Design review of a nanobody against an RNA-binding S4 domain-containing protein

Target, an RNA-binding S4 domain-containing protein: MSNPEIEEIPIRDTMIRLGQLLKLANLVEDGVEATELIKNGLVKVNGEIDDRRGRQLHNGDTVTVNGQTVRVSAPQA

Starting nanobody, numbered sequentially along the chain: QVQLQESGGGLVQAGGSLRLSCAASGRTSSINPMGWYRQAPGKEREFVATIEDDGSTDYADSVKGRFTISRDNAKNTVYLQMNSLKPEDTAVYYCAALVRKSSYSPSVRGSSLYWGQGTQVTVSS

Backbone model:
């Protein structure tokens, strides 16, 4: 039925890369897992598969793994 | 814990068809997505197709239009219908399932990727 609210993940800079966001948000345990999930097409950015570990994420971008979605909360540039 | 059991691989002539099956057992309530990957000798394992629990699918460009992934949620089983097979489709095909990790800590979220043992598909010219 209802999902919890999308968890906001605050970052210090205006940008974070996908692999680092996965680690920061505890969606993976480490960088090896982040790389494995990303390269296998198991991570979506803004609802679409993104297989680039270096994908840049900004304020408002969403990341989904296993049906769990988080949103990046960044200072405005 | 999730166990994945593949079946349906074999030898087939070019232009032929095969249907792979993969049944998941164990803690299956948190599986999303399930999918198929393949690895040819001397190459890295590559994505073939995934299906979400709501029926949404994604395919590699190399198989789109020829392969169809489907899922029977009641049986926790994913299928891969492979038509118009080519020799370059020859590979070990792996079933995969992404499962939310069990945690007693509310700050820990993560998913584990489970793999089957693989089933050989050989397409002869």
């Amino acid at each position: 039925m209802s999902n919890p609210e999308i968890e906001e993940i605050p970052i210090r800079d205006t940008m974070i890369r996908l692999g680092q966001l996965l680690k920061l948000a505890n969606l993976v345990e480490d960088g090896v897992e982040a790389t494995e999930l990303i390269k296998n097409g198991l991570v979506k950015v803004n609802g679409e598969i993104d297989d680039r570990r270096g994908r840049q994420l900004h304020n408002g971008d969403t990341v989904t793994v296993n049906g769990q979605t988080v949103r990046v909360s960044a200072p405005q540039a | 814990q999730v166990q994945l059991q593949e079946s349906g691989g074999g030898l087939v002539q070019a232009g032929g068809s095969l249907r792979l099956s993969c049944a998941a057992s164990g803690r299956t309530s948190s599986i999303n997505p399930m999918g198929w990957y393949r690895q040819a000798p001397g190459k890295e394992r590559e994505f073939v197709a995934t299906i979400e629990d709501d029926g949404s699918t994604d395919y590699a460009d190399s198989v789109k239009g020829r392969f169809t992934i489907s899922r029977d949620n009641a049986k926790n089983t994913v299928y891969l219908q492979m038509n118009s097979l080519k020799p370059e489709d020859t590979a070990v095909y792996y079933c995969a399932a992404l499962v939310r990790k069990s945690s007693y800590s509310p700050s820990v979220r993560g998913s584990s990727l489970y793999w089957g043992q693989g089933t050989q598909v050989t397409v002869s010219s």

All structures and binding outcomes here were predicted by computer modelling of the interface, and none was measured.

The first variant carried L113N in the nanobody's CDR3, where the leucine rested against target E36, L37 and L42. Predicted affinity was far lower, and the starting design remained the template. The variant could not be placed on the target with confidence. Asparagine is close to leucine in size but polar, so it probably made a poor partner for the two target leucines.

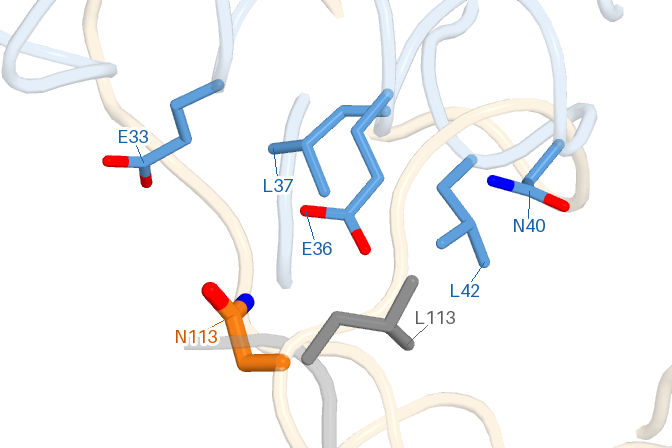
L113N overlaid on the template's pose near target E36, L37 and L42, with the old side chain gray, the new one orange and target residues blue. Throughout, dashed lines are the polar contacts of just the one model drawn; a bond that most other predictions lack is treated as absent in the text.

S111R replaced a CDR3 serine that only grazed target L27, E33, V65, N66 and Q68. This variant was expected to be a much weaker binder and was set aside. No reliable complex emerged. Although arginine could in principle pair with target E33, its long, charged side chain may have been hard to accommodate beside the nonpolar L27 and V65.

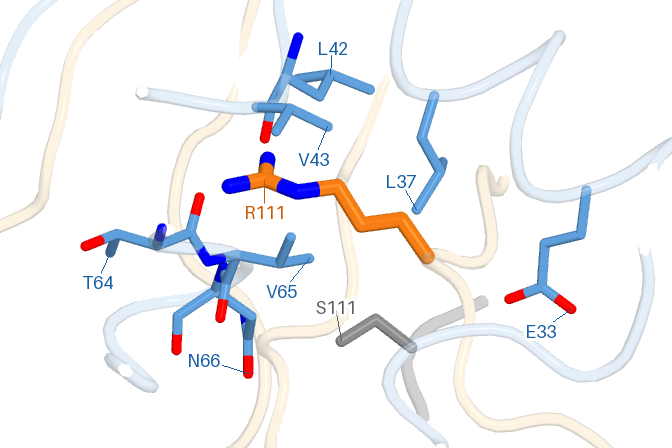
S111R overlaid on the template's pose, with target E33, L37, V65 and N66.

P33L in CDR1 was combined with L98T and R109S in CDR3. Binder P33 had leaned on target L42, L98 had touched L37 and N66 while hydrogen bonding to N66 through its backbone, and R109 had formed a salt bridge with E7. The combination was computed to be unfavorable and was not kept. Its binding geometry was uncertain. Altered nonpolar packing and the loss of a charge pair were both plausible costs, but their effects could not be separated.

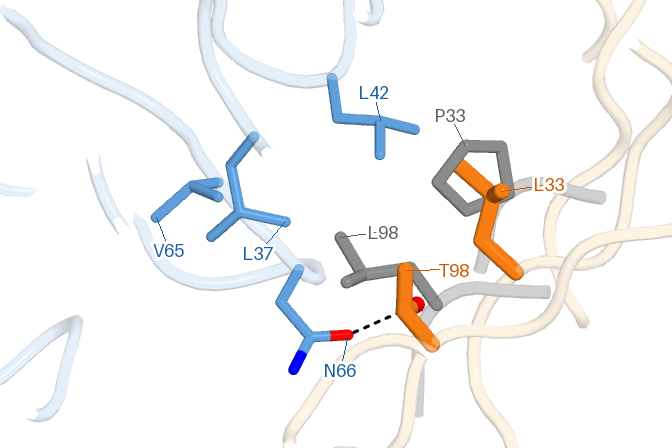
L98T and P33L beside target L37, L42, V65 and N66.

S111F put a phenylalanine in place of the CDR3 serine that skimmed target L27, E33, V65, N66 and Q68. Predicted affinity was higher, and this variant became the template. F111 packed against target L27, V65 and N66, and its backbone hydrogen bonded to E33. Binder L98 gained contact with target L42 but gave up both its packing and its hydrogen bond with N66. The ring probably helped by covering nonpolar surface without bringing in a charge, as arginine had.

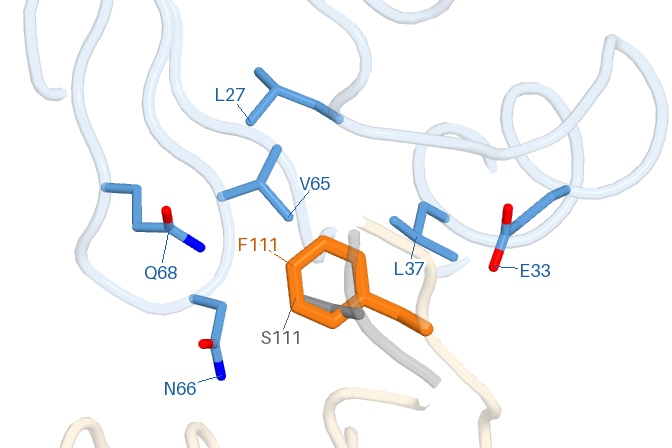
S111F among target L27, E33, V65 and N66.

S107Y changed a CDR3 serine whose backbone hydrogen bonded to target N26. Predicted affinity was about the same, so the template was retained. Y107 made the same backbone bond, while binder F111 lost its contact with target L27. A main-chain interaction need not depend on the side chain, which may be why the larger residue made little difference.

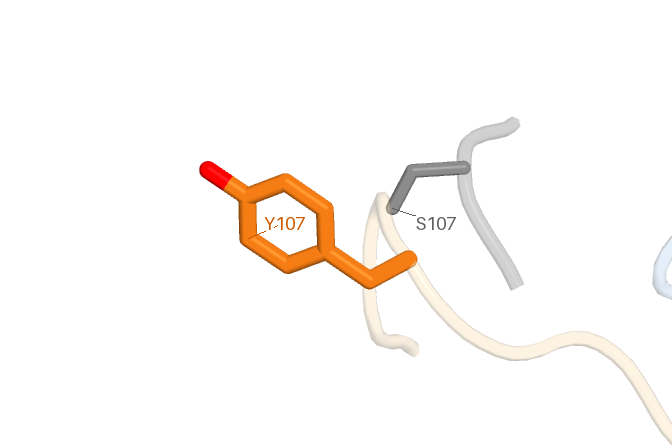
S107Y, with no target residue close enough to be drawn.

L113W enlarged the CDR3 leucine, which in this template lay against target E36, N40 and L42. The mutation was computed to be strongly unfavorable and was dropped. Modelling gave no dependable pose. Tryptophan is hydrophobic too, so the result suggested that this site was sensitive to size and shape as well as polarity.

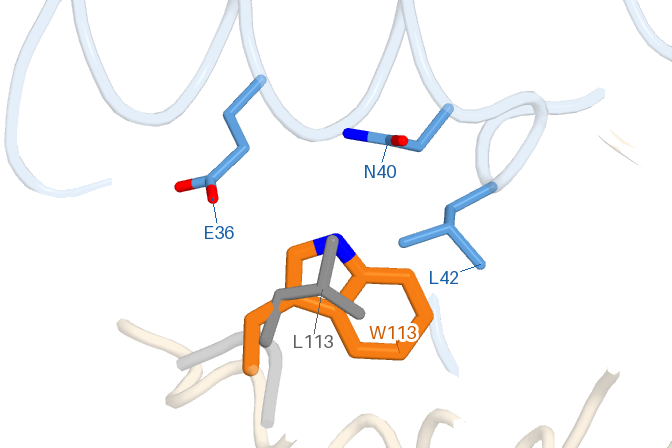
L113W next to target E36, N40 and L42.

The next variant joined N32D in CDR1 to L98Y and G110Q in CDR3. Binder N32 had contacted target N66 and bonded to it through its backbone, L98 had packed against L37 and L42, and G110 had brushed L27 and E33. A much weaker binder was predicted, and the template stood. With no trustworthy complex, the cause remained open. Crowding by the tyrosine, a new charge beside target N66 and the loss of glycine's flexibility could each have contributed.

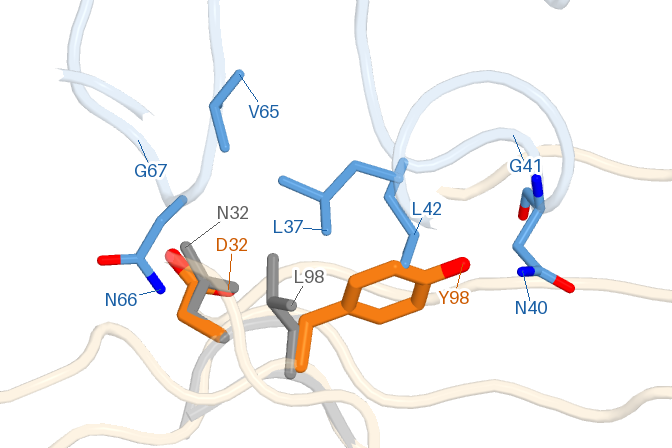
L98Y and N32D overlaid on the template's pose, with target L37, L42 and N66.

L113P introduced proline at the CDR3 position that met target E36, N40 and L42. Predicted affinity fell far below that of the template, which kept its leucine. The variant had no well-defined placement. Proline has less reach than leucine, restricts the backbone and lacks an amide hydrogen, so it may have both removed packing and distorted the end of the loop.

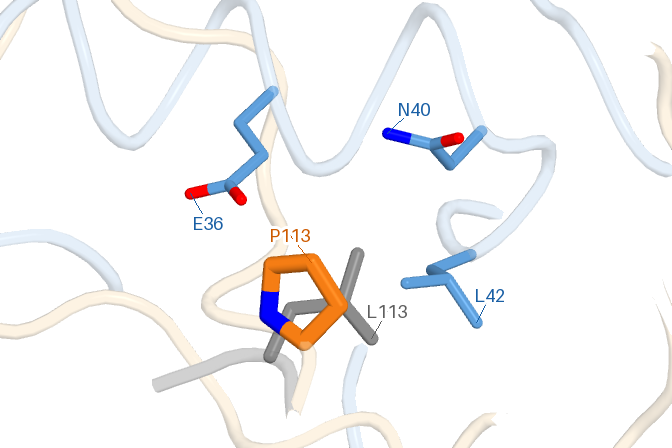
L113P overlaid on the template's pose beside target E36, N40 and L42.

S56W and D58V in CDR2 were made together with G110D in CDR3. Binder S56 had no consistent target contact, D58 formed a salt bridge with target K44 and touched I49, and G110 sat at the edge of L27 and E33. The set was computed to be highly unfavorable and was discarded. No new contacts could be assigned reliably. An aspartate near target E33 might have been repelled, though either CDR2 mutation could also have been responsible.

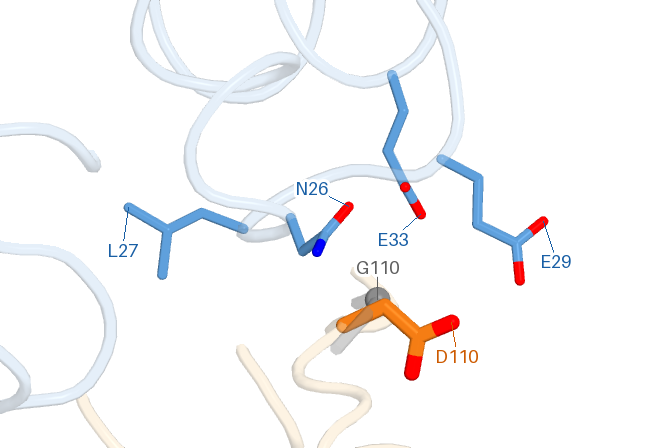
G110D near target N26, L27, E29 and E33.

L98I, R109Y and G110Y all fell in CDR3. Binder L98 had rested on target L37 and L42, R109 had touched L27 and shared a main-chain hydrogen bond with N26, and G110 had made glancing contact with L27 and E33. The variant was expected to bind much more weakly and was not carried forward. Its pose was unresolved. Adjacent tyrosines may have reshaped the loop, and isoleucine's branch near the backbone may have fitted poorly, but neither idea was tested alone.

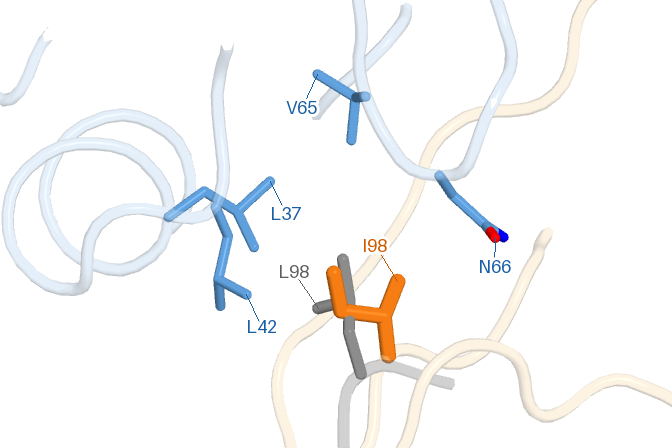
L98I with target L37, L42, V65 and N66.

L98F changed only the CDR3 leucine that lay on target L37 and L42. Predicted affinity was much lower, leaving the template unchanged. No convincing complex was obtained. Since phenylalanine preserves nonpolar character, the likely difficulty was fitting a larger, flat ring where the branched leucine had been.

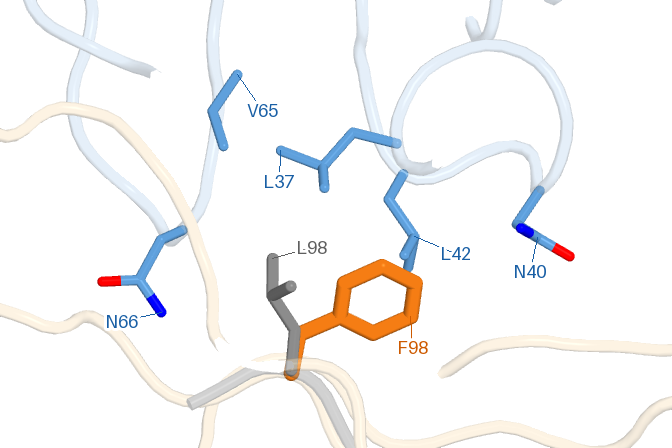
L98F overlaid on the template's pose near target L37, L42 and N66.

R100H replaced a CDR3 arginine that hydrogen bonded to target N66. The mutation was computed to be unfavorable, and arginine stayed. H100 bonded to target Q68 instead. Histidine is shorter and mostly uncharged, and its new bond apparently did not make up for the reach or positive charge of arginine.

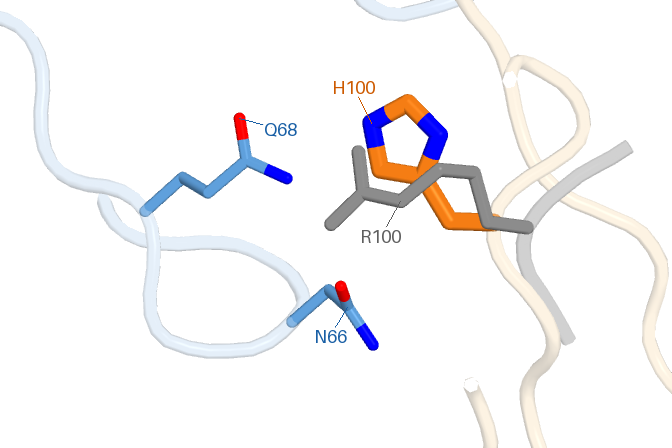
R100H beside target N66 and Q68.

K101N, S112Y and L113Y were introduced together in CDR3. Binder K101 had formed a salt bridge with target E33, S112 had only just reached that glutamate, and L113 had contacted E36, N40 and L42. Predicted affinity dropped steeply, and none of the mutations was kept. The variant could not be positioned reliably. An aromatic residue at binder position 113 echoed L113W, but the lost charge and the added bulk at 112 were also possible causes.

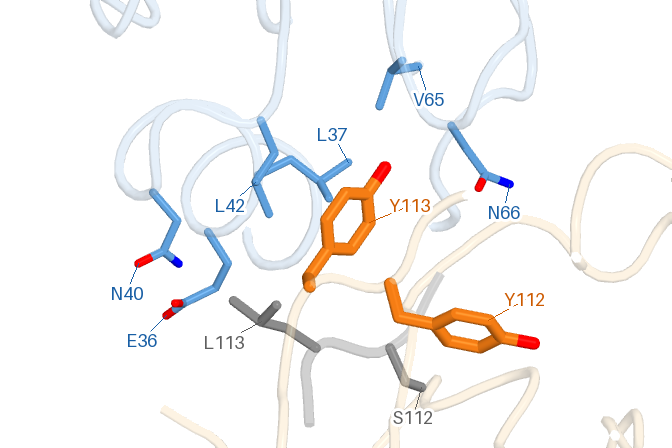
L113Y and S112Y with target E36, L37, N40 and L42.

D58E lengthened the CDR2 aspartate that paired with target K44 and packed against I49. The variant was expected to be a weaker binder and was not adopted. E58 kept the salt bridge and touched both K44 and I49, while binder L98 lost contact with target L42. The local contacts did not explain the decline, although the longer side chain may have disturbed packing elsewhere.

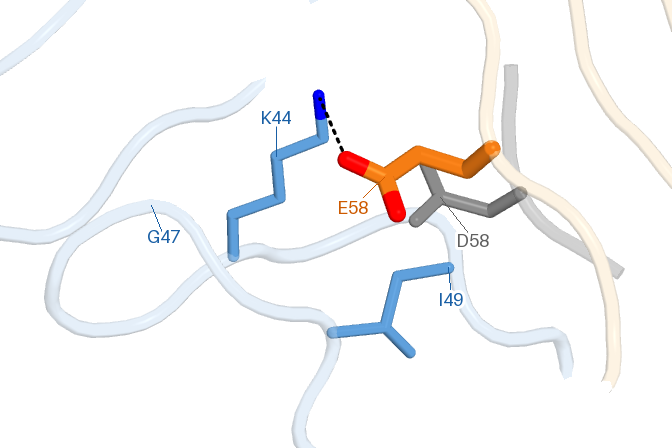
D58E next to target K44, G47 and I49.

S107T added a methyl group to the CDR3 serine whose backbone bonded to target N26. The mutation was computed to be roughly neutral, and the template stayed as it was. T107 retained only a faint contact with N26, which suggested that the hydrogen bond had contributed little.

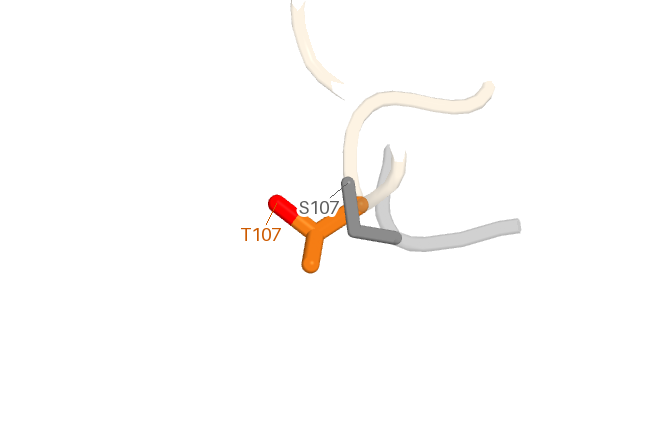
S107T, with no target residue within drawing distance.

D58N in CDR2 was combined with S107Y and F111S in CDR3. Binder D58 had paired with target K44 and touched I49, and the S107 backbone had bonded to N26. Binder F111 had covered target L27, V65 and N66, with a backbone bond to E33. Predicted affinity was higher, and the variant became the template.

N58 still touched target I49 but made no salt bridge, Y107 had no persistent contact, and the restored S111 met the target only lightly. The backbones of binder S30 and L98 regained hydrogen bonds to target N66, and L98 packed against it again. Closer engagement of N66 may have outweighed the lost contacts. S107Y alone had been neutral, and neither D58N nor F111S was tried singly on that template, so no one mutation could be credited.

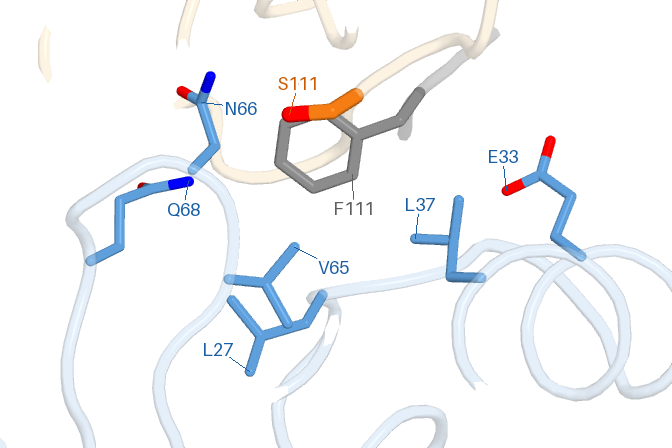
F111S among target L27, E33, V65 and N66.

N32Y in CDR1 came with R100E and S111W in CDR3. Binder N32 and R100 had both hydrogen bonded to target N66, R100 had also touched Q68, and S111 had grazed L27, E33, N66 and Q68. A weaker binder was predicted, so the template was retained.

The nanobody shifted on the target. W111 packed against target V28, L37, V65 and N66, bonded to the L27 backbone and used its own backbone to bond to E33, but Y32 and E100 made no lasting contacts. Binder P33 moved from target L42 to N66, framework F47 reached target I49, and N58 bonded to target K44. Binder S30 and L98 lost their backbone bonds to N66. The added packing seemingly failed to compensate for the disrupted hydrogen bonds around that residue.

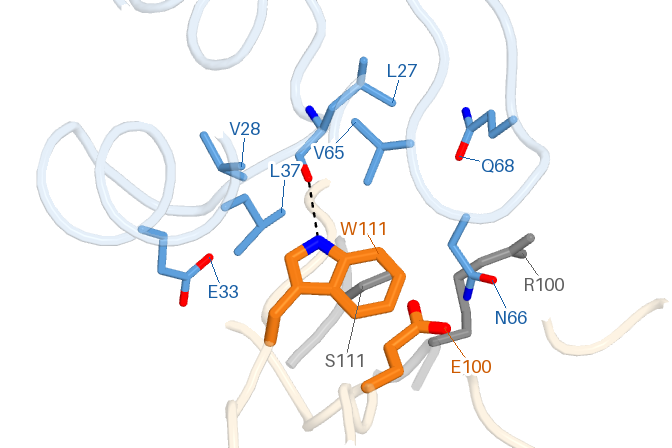
S111W and R100E with target L27, V28, L37, N66 and Q68.

V99S altered a CDR3 valine that had only marginal contact with target N66. Predicted affinity was far lower, and valine was kept. S99 had no stable target contact, and binder R109 lost its backbone bond to target Q68. Binder R109 and G110 gained contacts with target N26, as did K101 with E29. These changes did not readily explain so large a loss. Valine may have supported the loop's shape between binder L98 and R100.

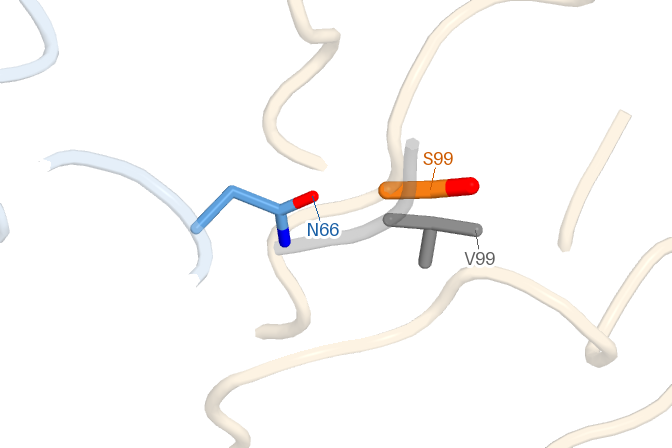
V99S near target N66.

R109M replaced a CDR3 arginine that formed a salt bridge with target E7, bonded to the A25 backbone, lay against L27 and Q68, and bonded to Q68 through its own backbone. The mutation was computed to be strongly unfavorable and was rejected. M109 merely brushed target N26, L27 and Q68. New contacts from binder K101, G110 and W115 to target E29, N26 and E36, respectively, did not compensate. Methionine offers a long chain but no guanidinium group, which had probably anchored this part of the loop.

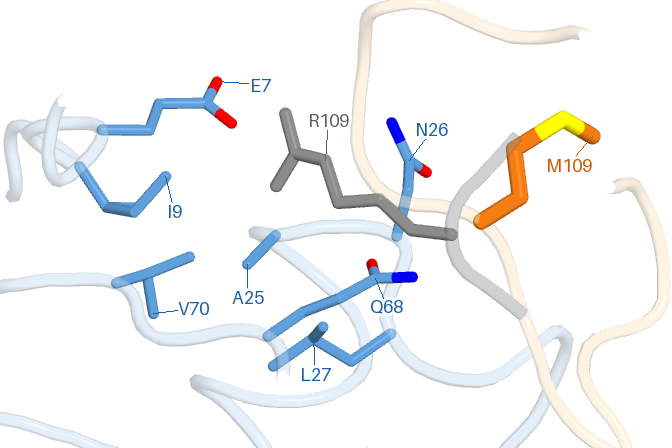
R109M with target E7, A25, L27 and Q68.

The best design overall was the template produced by D58N, S107Y and F111S: QVQLQESGGGLVQAGGSLRLSCAASGRTSSINPMGWYRQAPGKEREFVATIEDDGSTNYADSVKGRFTISRDNAKNTVYLQMNSLKPEDTAVYYCAALVRKSSYSPYVRGSSLYWGQGTQVTVSS

Because position 111 had returned to serine, it differed from the start only by D58N and S107Y. Its predicted affinity was far higher than that of the starting nanobody, and its interface was modelled with moderate confidence.

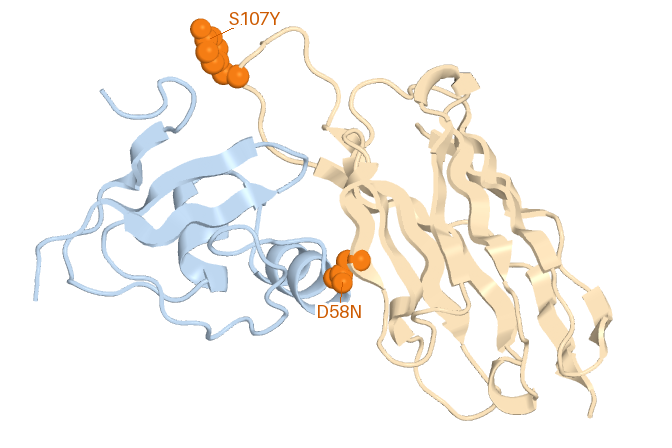
The whole final complex, with the target pale blue, the binder pale orange and the D58N and S107Y side chains as orange spheres.

The predictions favored a binder whose CDR3 carried most of the interface. They preferred leucine at 98 against target L37 and L42, leucine at 113 against E36, N40 and L42, and valine at 99 despite its slight contact. Arginine was preferred at 109, facing target E7, and at 100, beside N66 and Q68, while binder K101 paired with target E29 and E33. Target N66 was held by the backbones of binder S30, N32 and L98. Binder P33 on target L42, framework Y37 and W115 on N40, and E52 opposite K44 completed the interface, though none was tested alone.

Asparagine at binder position 58 was favored as part of a combination, and position 107 tolerated serine, threonine or tyrosine. Position 111 accepted serine or phenylalanine, depending on the accompanying residues. The predictions argued against aromatic residues at 98 or 113, asparagine or proline at 113, serine at 99, arginine at 111, glutamate at 58 and removal of the arginine at 100 or 109. Every variant that replaced binder G110 was also predicted to bind far more weakly, although each carried other mutations.